# Side-chain recognition between a nanobody and a HicB family antitoxin

The target is a type II toxin-antitoxin system HicB family antitoxin from an unclassified Mesorhizobium, or possibly one domain of it.

Target sequence: MMDKTAIRLVVFKDGDHYIAQALEVDIAAQGDTPEEASRRLGIALNAEARDAKAEGRNLLDLGPAPETVRVLYEDRVVSREQKMVA

Starting nanobody, numbered sequentially like the target: QVQLVESGGGLVQAGGSLTLSCVASGRTLSDYSMGWFRQAPGKEREFVAAISRIRGKTNYADSVKGRFTISRDDAKNTVYLQMNSLKPEETAVYYCAAGRTQSYREDESRYPYWGQGTQVTVSS

In silico complex, binder last:
């Protein structure tokens, strides 16, 4: 049975780009569109999860996003998403 | 996994300059925020400079602002620390570190991958 971790994220505009920021782990990605930023964040999360598992670390040991970002999730950012990370 | 190798350390007179390099292998550097930390004899390791994974935002310890510059060259998979106007108290082993964290780049616990360090000695 595979344990999966739900990772919430917010996407917001930053200058000429969009930033996707995970909440439970302080990882982010950028893209030219909200969709690309979210996609790249998923890739980064999965890569870190694989590396952490291989090294006996927990993905969440990186620590969460800053509080200012976490409150954006509650205050209706451009989009909110959830990604399941193995 | 990413492997990091620092170089460019050595002996320099106070007021002089050095450029440190950190070459990454095993993974592309663009996947990581990168940091430089240093540890003087008998002291705890301390933050020097960091550059973020996205947009290349930089942070510096207050003690080095205006004198040190961190930069990255993703094509060469290398991060640099240009150190100018060096002071004797900056004698230390300098470490390169990598992590996927975007924030809290001054916090060494956010970096799972570390180089072996390179010695910088600043003579008065």
């Amino acid at each position: 049975m595979m344990d999966k971790t739900a990772i919430r994220l917010v996407v917001f505009k930053d200058g000429d780009h969009y930033i996707a920021q995970a909440l439970e782990v302080d990882i982010a990605a950028q893209g030219d569109t909200p969709e690309e930023a979210s996609r790249r964040l998923g890739i980064a999360l999965n890569a870190e999860a694989r590396d952490a598992k291989a090294e006996g670390r927990n993905l969440l040991d990186l620590g969460p996003a800053p509080e200012t970002v976490r409150v954006l999730y509650e205050d209706r950012v451009v989009s909110r998403e959830q990604k399941m990370v193995a | 996994q990413v492997q990091l190798v620092e170089s460019g350390g050595g002996l320099v007179q106070a007021g002089g300059s050095l450029t440190l390099s950190c070459v990454a292998s095993g993974r592309t550097l663009s996947d990581y925020s990168m940091g430089w930390f240093r540890q003087a004899p008998g002291k705890e390791r301390e933050f020097v400079a960091a550059i973020s994974r996205i947009r290349g935002k930089t942070n510096y310890a207050d003690s080095v602002k205006g004198r040190f510059t961190i930069s990255r060259d993703d094509a060469k998979n290398t991060v640099y620390l240009q150190m100018n106007s060096l002071k004797p108290e900056e004698t230390a082993v300098y470490y390169c570190a990598a992590g996927r964290t975007q924030s809290y780049r001054e916090d060494e616990s956010r970096y799972p991958y570390w180089g072996q360090g390179t010695q910088v000695t600043v003579s008065s």

All structures and binding outcomes described here are computed rather than measured.

## Trial 1: Q102F/P112L

The Q102F/P112L variant is predicted to associate with the target more readily than the starting design. Both positions lie in the binder's CDR3 loop. Q102 makes a backbone hydrogen bond with target D26 and rests against A28, whereas F102 lies against target F12, D14 and I19. P112 only grazes target R57 and L62, while L112 settles against E48 and L62.

Elsewhere, binder R27 and Y32 in CDR1 gain a salt bridge and a hydrogen bond, respectively, to target E48, although binder R100 loses its salt bridge to D51. Better burial of nonpolar surface plausibly explains the gain, but neither substitution can be credited alone. The pair becomes the running best.

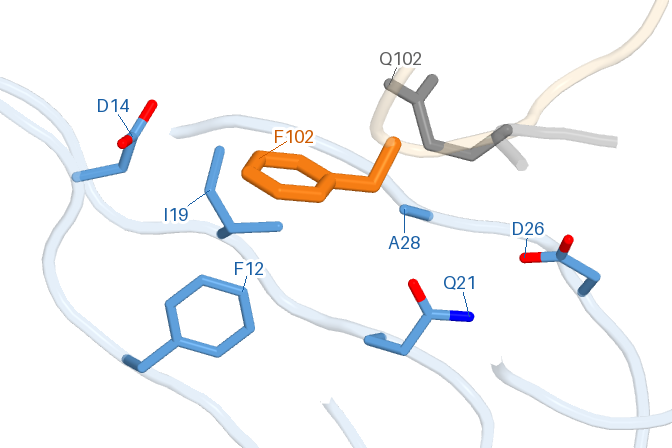
Q102F near target F12, D14, I19, D26 and A28, with the old side chain in gray, the new one in orange and target residues in blue. The close-ups each come from a single predicted structure, whose polar contacts are dashed; the description keeps to bonds found in a majority of the models.

## Trial 2: R105N/L112V

When R105N/L112V is applied, predicted binding weakens sharply. In the running best, R105 of CDR3 forms a salt bridge with target D26 and touches P66, while L112 meets target E48 and L62. Asparagine removes the charge and valine shortens the nonpolar reach. The variant has no reliable docked arrangement, so its contacts cannot show which change matters, and it is set aside.

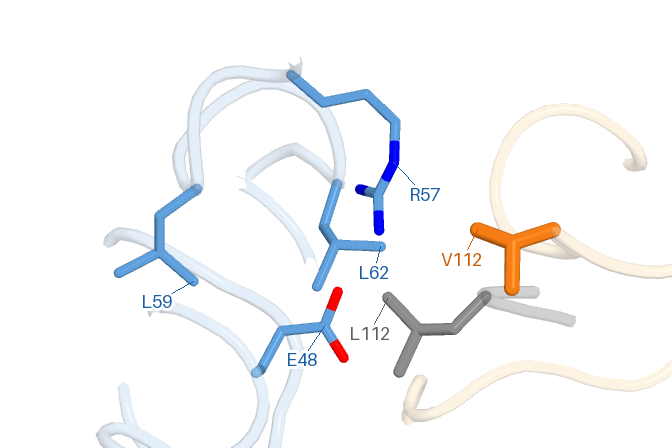
L112V beside target E48, R57, L59 and L62.

## Trial 3: R105W/S109D

Should the binder carry R105W/S109D, its affinity is expected to fall steeply. Tryptophan cannot reproduce the salt bridge from R105 to target D26, and aspartate adds a negative charge at a CDR3 position that only brushes target L62. Making the loop more negative may be unfavorable against this acidic surface, but the complex is too uncertain to confirm it. Neither substitution is kept.

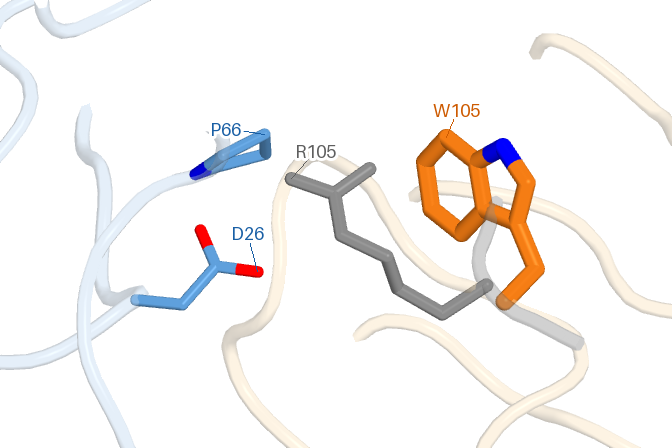
R105W with target D26 and P66.

## Trial 4: F102L

In the F102L variant, predicted recognition of the target is poorer. Phenylalanine spans target F12, D14 and I19, whereas leucine keeps I19 and meets Y73 instead. Binder R105 also loses its contacts with target D26 and P66, while T101 exchanges packing against D26 for a hydrogen bond. Since both residues at 102 are hydrophobic, the broad aromatic ring probably fits this patch better than a branched chain. F102 stays.

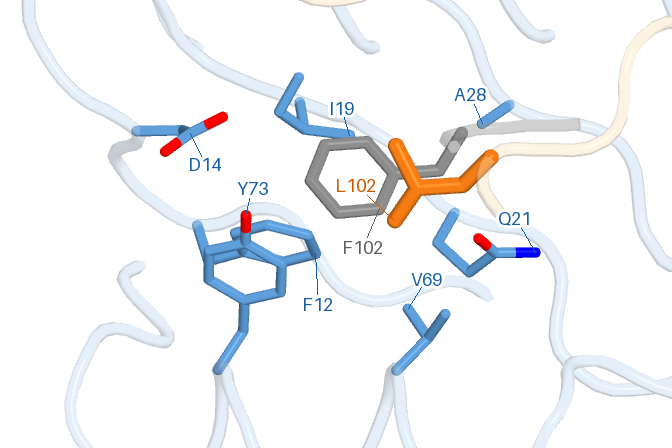
F102L among target F12, D14, I19, V69 and Y73.

## Trial 5: R100F/F102P

As a variant of the running best, R100F/F102P is predicted to be a much weaker binder. R100 in CDR3 lies along target I27, A44 and E48, forms a salt bridge with E48 and makes a backbone hydrogen bond with A28. Phenylalanine offers E48 no polar partner, while proline removes the aromatic ring at 102 and constrains the backbone. Either could disrupt the loop's fit. No dependable complex emerges, and the pair is dropped.

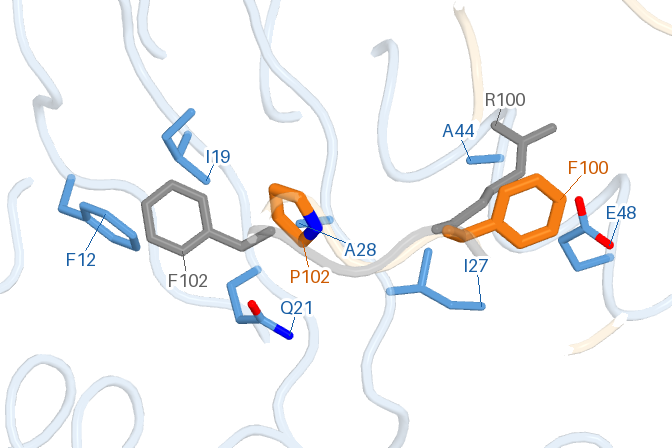
R100F/F102P overlaid on the earlier design's pose, near target F12, I19, I27, A28, A44 and E48.

## Trial 6: F102M/R110S

With F102M/R110S present, the binder's modelled hold on the target loosens greatly. R110 in CDR3 forms a salt bridge with target D26 and hydrogen bonds to the backbone of L62, G63 and P64, a network that serine is too short to span. Methionine meanwhile replaces the flat ring at 102 with a flexible chain. The binder's placement becomes uncertain, the two effects cannot be separated, and the running best stands.

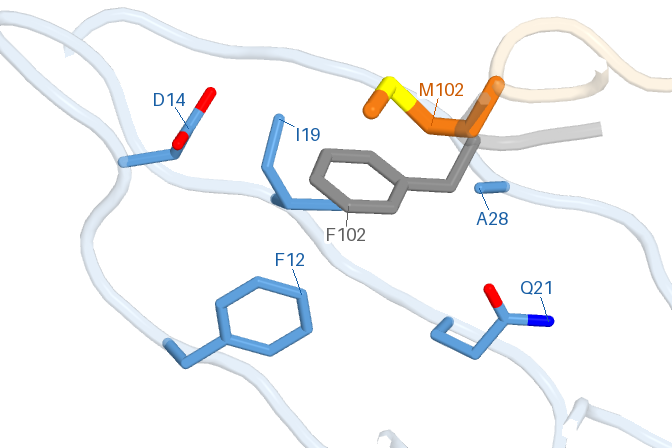
F102M overlaid on the earlier design's pose, near target F12, D14, I19 and A28.

## Trial 7: R55L/T101S

The R55L/T101S variant is predicted to associate far less readily than the running best. R55, in the binder's CDR2 loop, forms a salt bridge with target D14 that leucine cannot make. T101 in CDR3 rests against target D26, and serine keeps its hydroxyl but lacks its methyl group. The lost charge looks like the larger chemical change, although the variant yields no trustworthy structure to check. It is discarded.

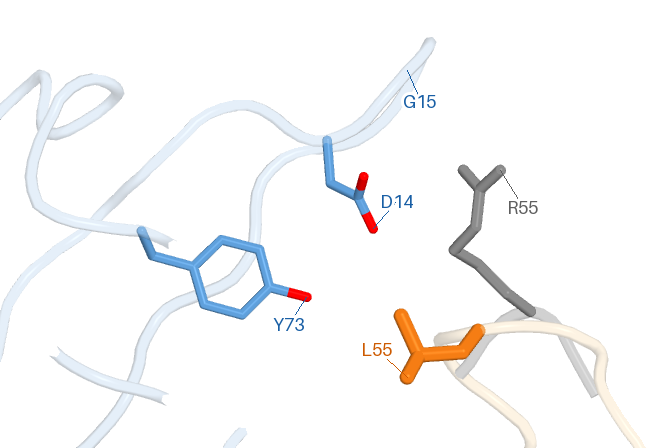
R55L near target D14, G15 and Y73.

## Trial 8: Y104H

When Y104H is applied, predicted binding should persist essentially unchanged. Y104 in CDR3 has no consistent contact with the target, whereas histidine rests against target P66. At the same time binder R105 loses P66 and its salt bridge to D26, and T101 switches from packing against D26 to hydrogen bonding with it. These gains and losses seem to cancel, which suggests that the R105 salt bridge is dispensable. The running best retains Y104.

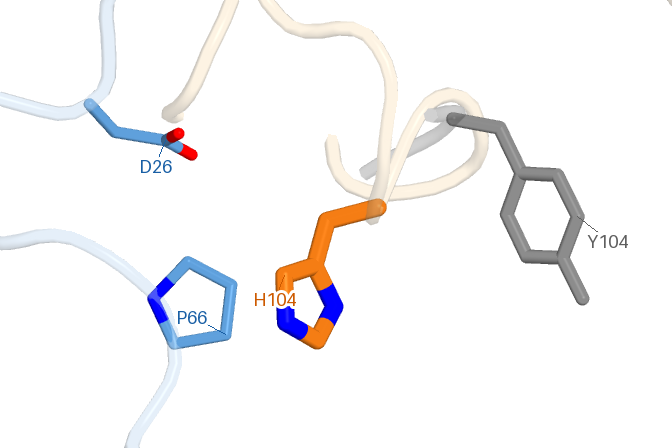
Y104H with target D26 and P66.

## Trial 9: S109N/Y111L

Should the binder carry S109N/Y111L, its predicted affinity drops markedly. Both original CDR3 residues make only glancing contact with target L62, and the variant cannot be placed with confidence. The contacts do not explain so large a loss, though these residues might help to shape the loop. Both are left as they were.

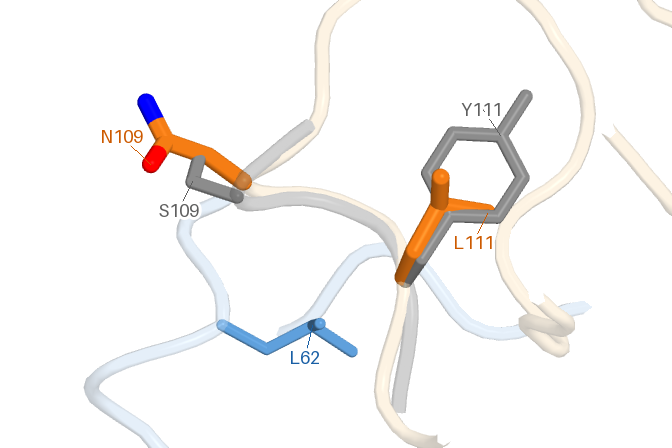
S109N/Y111L overlaid on the earlier design's pose, next to target L62.

## Trial 10: R100K

In the R100K variant, recognition is predicted to be far poorer. Lysine preserves the positive charge, yet no convincing complex forms in the model. Arginine's flat guanidinium group can donate hydrogen bonds in geometries that lysine's amine cannot, which may matter where the side chain runs past target I27 and A44 to meet E48. Charge alone evidently does not satisfy this position, and R100 remains.

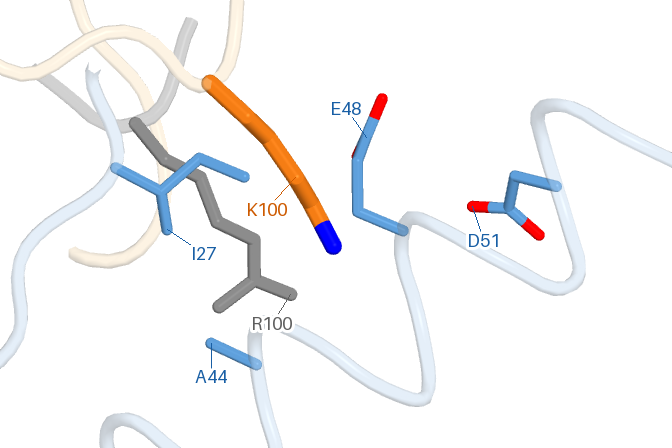
R100K among target I27, A44, E48 and D51.

## Trial 11: R55G

As a variant of the running best, R55G is expected to bind much more weakly. Glycine removes both the packing and the salt bridge with target D14, and the binder no longer docks reliably. Added flexibility in CDR2 may contribute, but the lost charge pairing is common to this trial and the leucine of trial 7, making it the simpler explanation. R55 is retained.

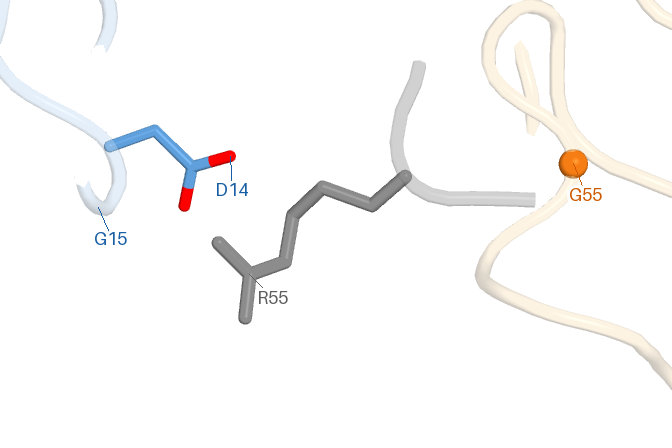
R55G overlaid on the earlier design's pose, by target D14 and G15.

## Trial 12: L112Y

With L112Y present, the predicted hold on the target loosens severely. Leucine fits against target E48 and L62, and tyrosine brings a longer, rigid ring with a polar tip to that space. Crowding is a reasonable inference, although the modelled complex is too doubtful to show it. Together with the valine of trial 2, this hints at a site selective for shape. L112 stays.

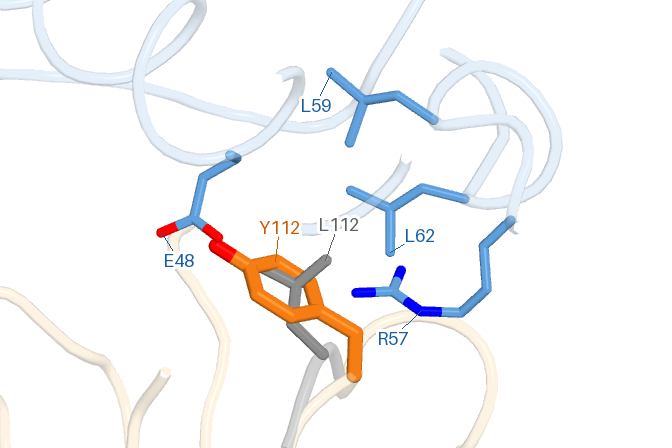
L112Y overlaid on the earlier design's pose, near target E48, R57, L59 and L62.

## Trial 13: L112I/Y113L

The L112I/Y113L variant is predicted to associate much less readily than the running best. Binder Y113, at the end of CDR3, hydrogen bonds to E48 and D51 on a target helix, and leucine has no hydroxyl to do so. Isoleucine at 112 keeps leucine's volume but branches closer to the backbone. With no well-defined complex, the loss could come from either change, and neither is carried forward.

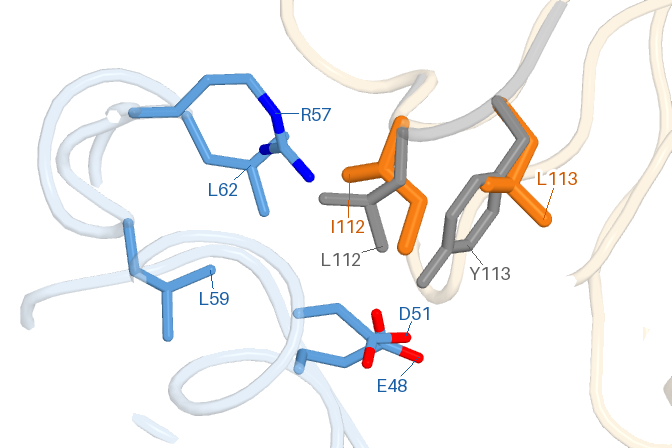
L112I/Y113L overlaid on the earlier design's pose, near target E48, D51 and L62.

## Trial 14: R55P/R110K

When R55P/R110K is applied, predicted binding weakens drastically. Proline removes the salt bridge to target D14 and restricts the CDR2 backbone. Lysine at 110 could still pair with target D26, but is less suited to bonding simultaneously with the backbone from L62 to P64. The docking is unreliable, and because losing R55 alone is already costly, the result says little about lysine. Both arginines stay.

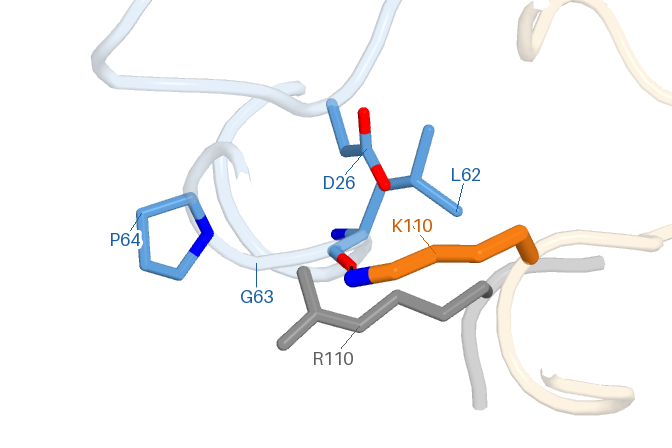
R110K with target D26, L62, G63 and P64.

## Trial 15: R53F/Y104H

Should the binder carry R53F/Y104H, its affinity is predicted to rise. R53 in CDR2 only skims target Q30, whereas F53 lies across the strand residues A28, A29 and Q30 and makes a backbone hydrogen bond to Q30. H104 again meets target P66. As in trial 8, binder T101 gains a hydrogen bond to target D26 and R105 loses its salt bridge. F102 also loses contact with target D14.

Since Y104H alone is neutral, the gain points to R53F, at least in the company of H104. Small alanine side chains probably leave a shallow nonpolar surface that a ring covers well. This pair becomes the running best.

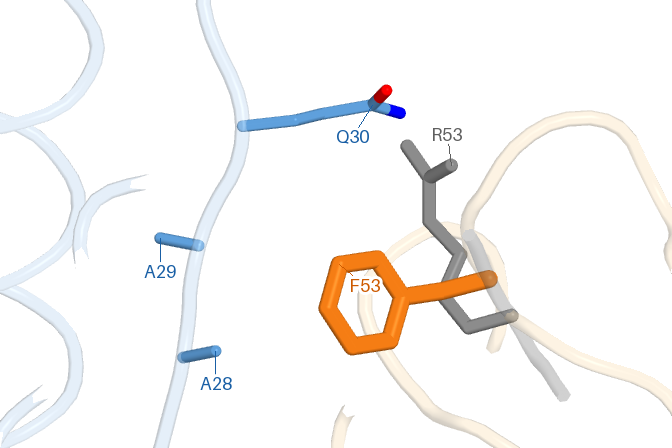
R53F beside target A28, A29 and Q30.

## Trial 16: I54R/S109N

In the I54R/S109N variant, predicted recognition is much poorer. I54 in CDR2 makes a hydrophobic contact with target I19, and arginine puts a long, charged side chain in its place. S109 still only brushes target L62. No credible complex is obtained, and since S109N also features in the large loss of trial 9, I54R cannot be singled out. The pair is not adopted.

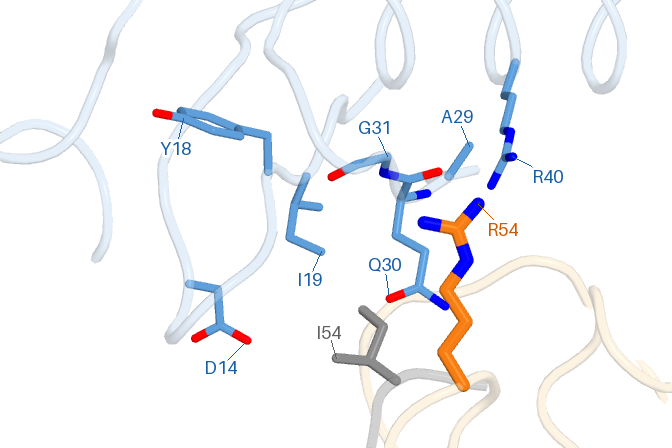
I54R overlaid on the earlier design's pose, near target D14, I19, A29, Q30 and R40.

## Trial 17: I54L/R110Y

As a variant of the running best, I54L/R110Y is predicted to be a weaker binder. L54 keeps target I19 and adds contacts with D14 and H17. Y110 lies against target D26, L62 and G63, but lacks arginine's salt bridge to D26 and its hydrogen bond to the P64 backbone. Wider packing apparently fails to repay those polar interactions, although a cost from I54L cannot be excluded. The running best is unchanged.

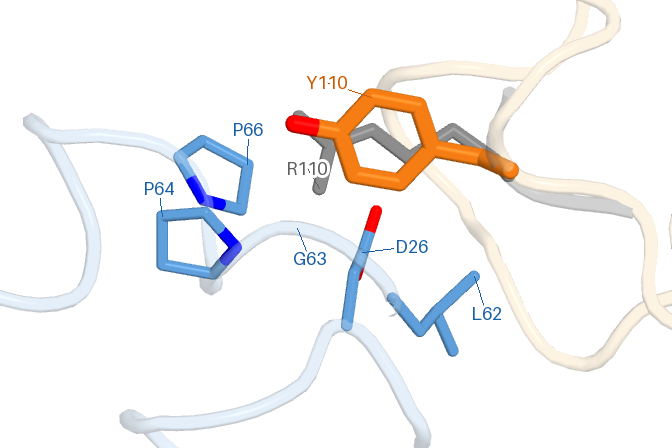
R110Y among target D26, L62, G63, P64 and P66.

## Trial 18: R105L

With R105L present, the binder's hold on the target is expected to tighten. By this stage R105 has no lasting contact with the target, and leucine makes none either. The visible difference is that binder F102 gains contact with target A28. The contacts at 105 do not explain the gain, which may arise indirectly through the conformation of CDR3. R105L joins the running best.

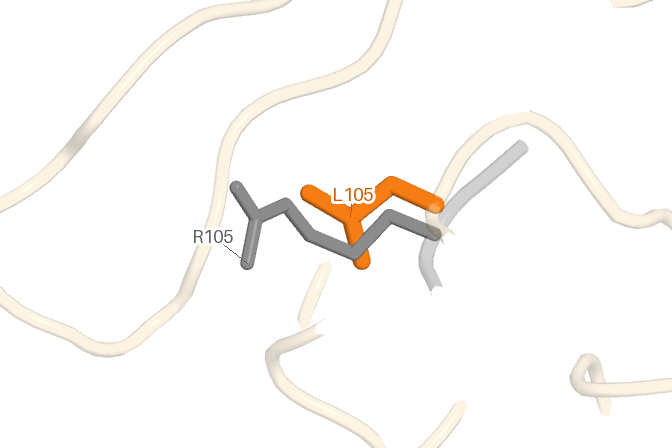
R105L, with no target residue close enough to be drawn.

## Trial 19: R100S/S103L

The R100S/S103L variant is predicted to associate about as readily as the running best. S100 keeps the contact with target I27 and the backbone hydrogen bond to A28, but loses A44 and replaces the E48 salt bridge with a hydrogen bond. In the same loop, S103 only grazes target P66 and V69, whereas L103 nestles against T68, V69 and L72. Binder F102 loses target V69, and R110 shifts its backbone partner from P64 to L62.

New hydrophobic packing at 103 may offset a weaker interaction at 100, but neither substitution is tested alone. Arginine at 100 is thus replaceable in this setting, despite the result with lysine. The pair is not carried forward.

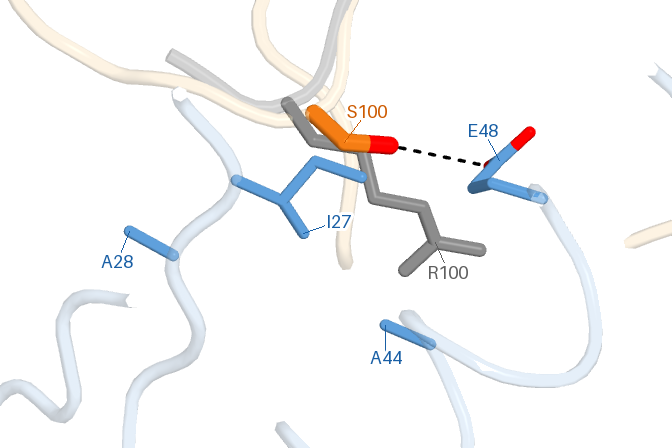
R100S near target I27, A28, A44 and E48.

## The final design

The best design overall is that of trial 18, which combines R53F/Q102F/Y104H/R105L/P112L. It is predicted to bind far better than the starting nanobody, and its interface is modelled with confidence.

Final sequence: QVQLVESGGGLVQAGGSLTLSCVASGRTLSDYSMGWFRQAPGKEREFVAAISFIRGKTNYADSVKGRFTISRDDAKNTVYLQMNSLKPEETAVYYCAAGRTFSHLEDESRYLYWGQGTQVTVSS

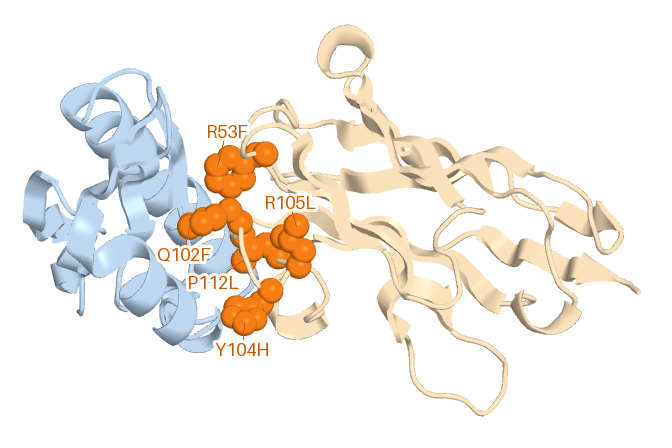
The whole final complex, with the target in pale blue, the binder in pale orange and side chains that differ from the start as orange spheres.

## What this target wants from a binder

The predictions favor aromatic rings over the target's nonpolar strand surface. Binder F53 covers target A28 and A29, while F102 meets I19, A28, V69 and Y73, with I54 also resting on I19. Leucine is favored at 112, against target E48 and L62. It also suits position 105, although it makes no steady contact there.

Around this packing, the predictions favor positive charges and hydrogen bond donors facing the target's acidic residues. Binder R55 pairs with target D14, R110 and T101 engage D26, and R27, Y32, R100 and Y113 converge on the helix bearing E48 and D51. Position 104 accepts tyrosine or histidine, the latter reaching target P66 and T68.

The clearest things to avoid, according to the models, are glycine at 55, lysine at 100, leucine at 102 and tyrosine at 112. Replacing S109, R110, Y111 or Y113 also accompanies predicted losses, though only in paired substitutions. At the positions that carry this interface, matching charge or hydrophobicity is often not enough, and the predictions favor a side chain whose shape fits as well.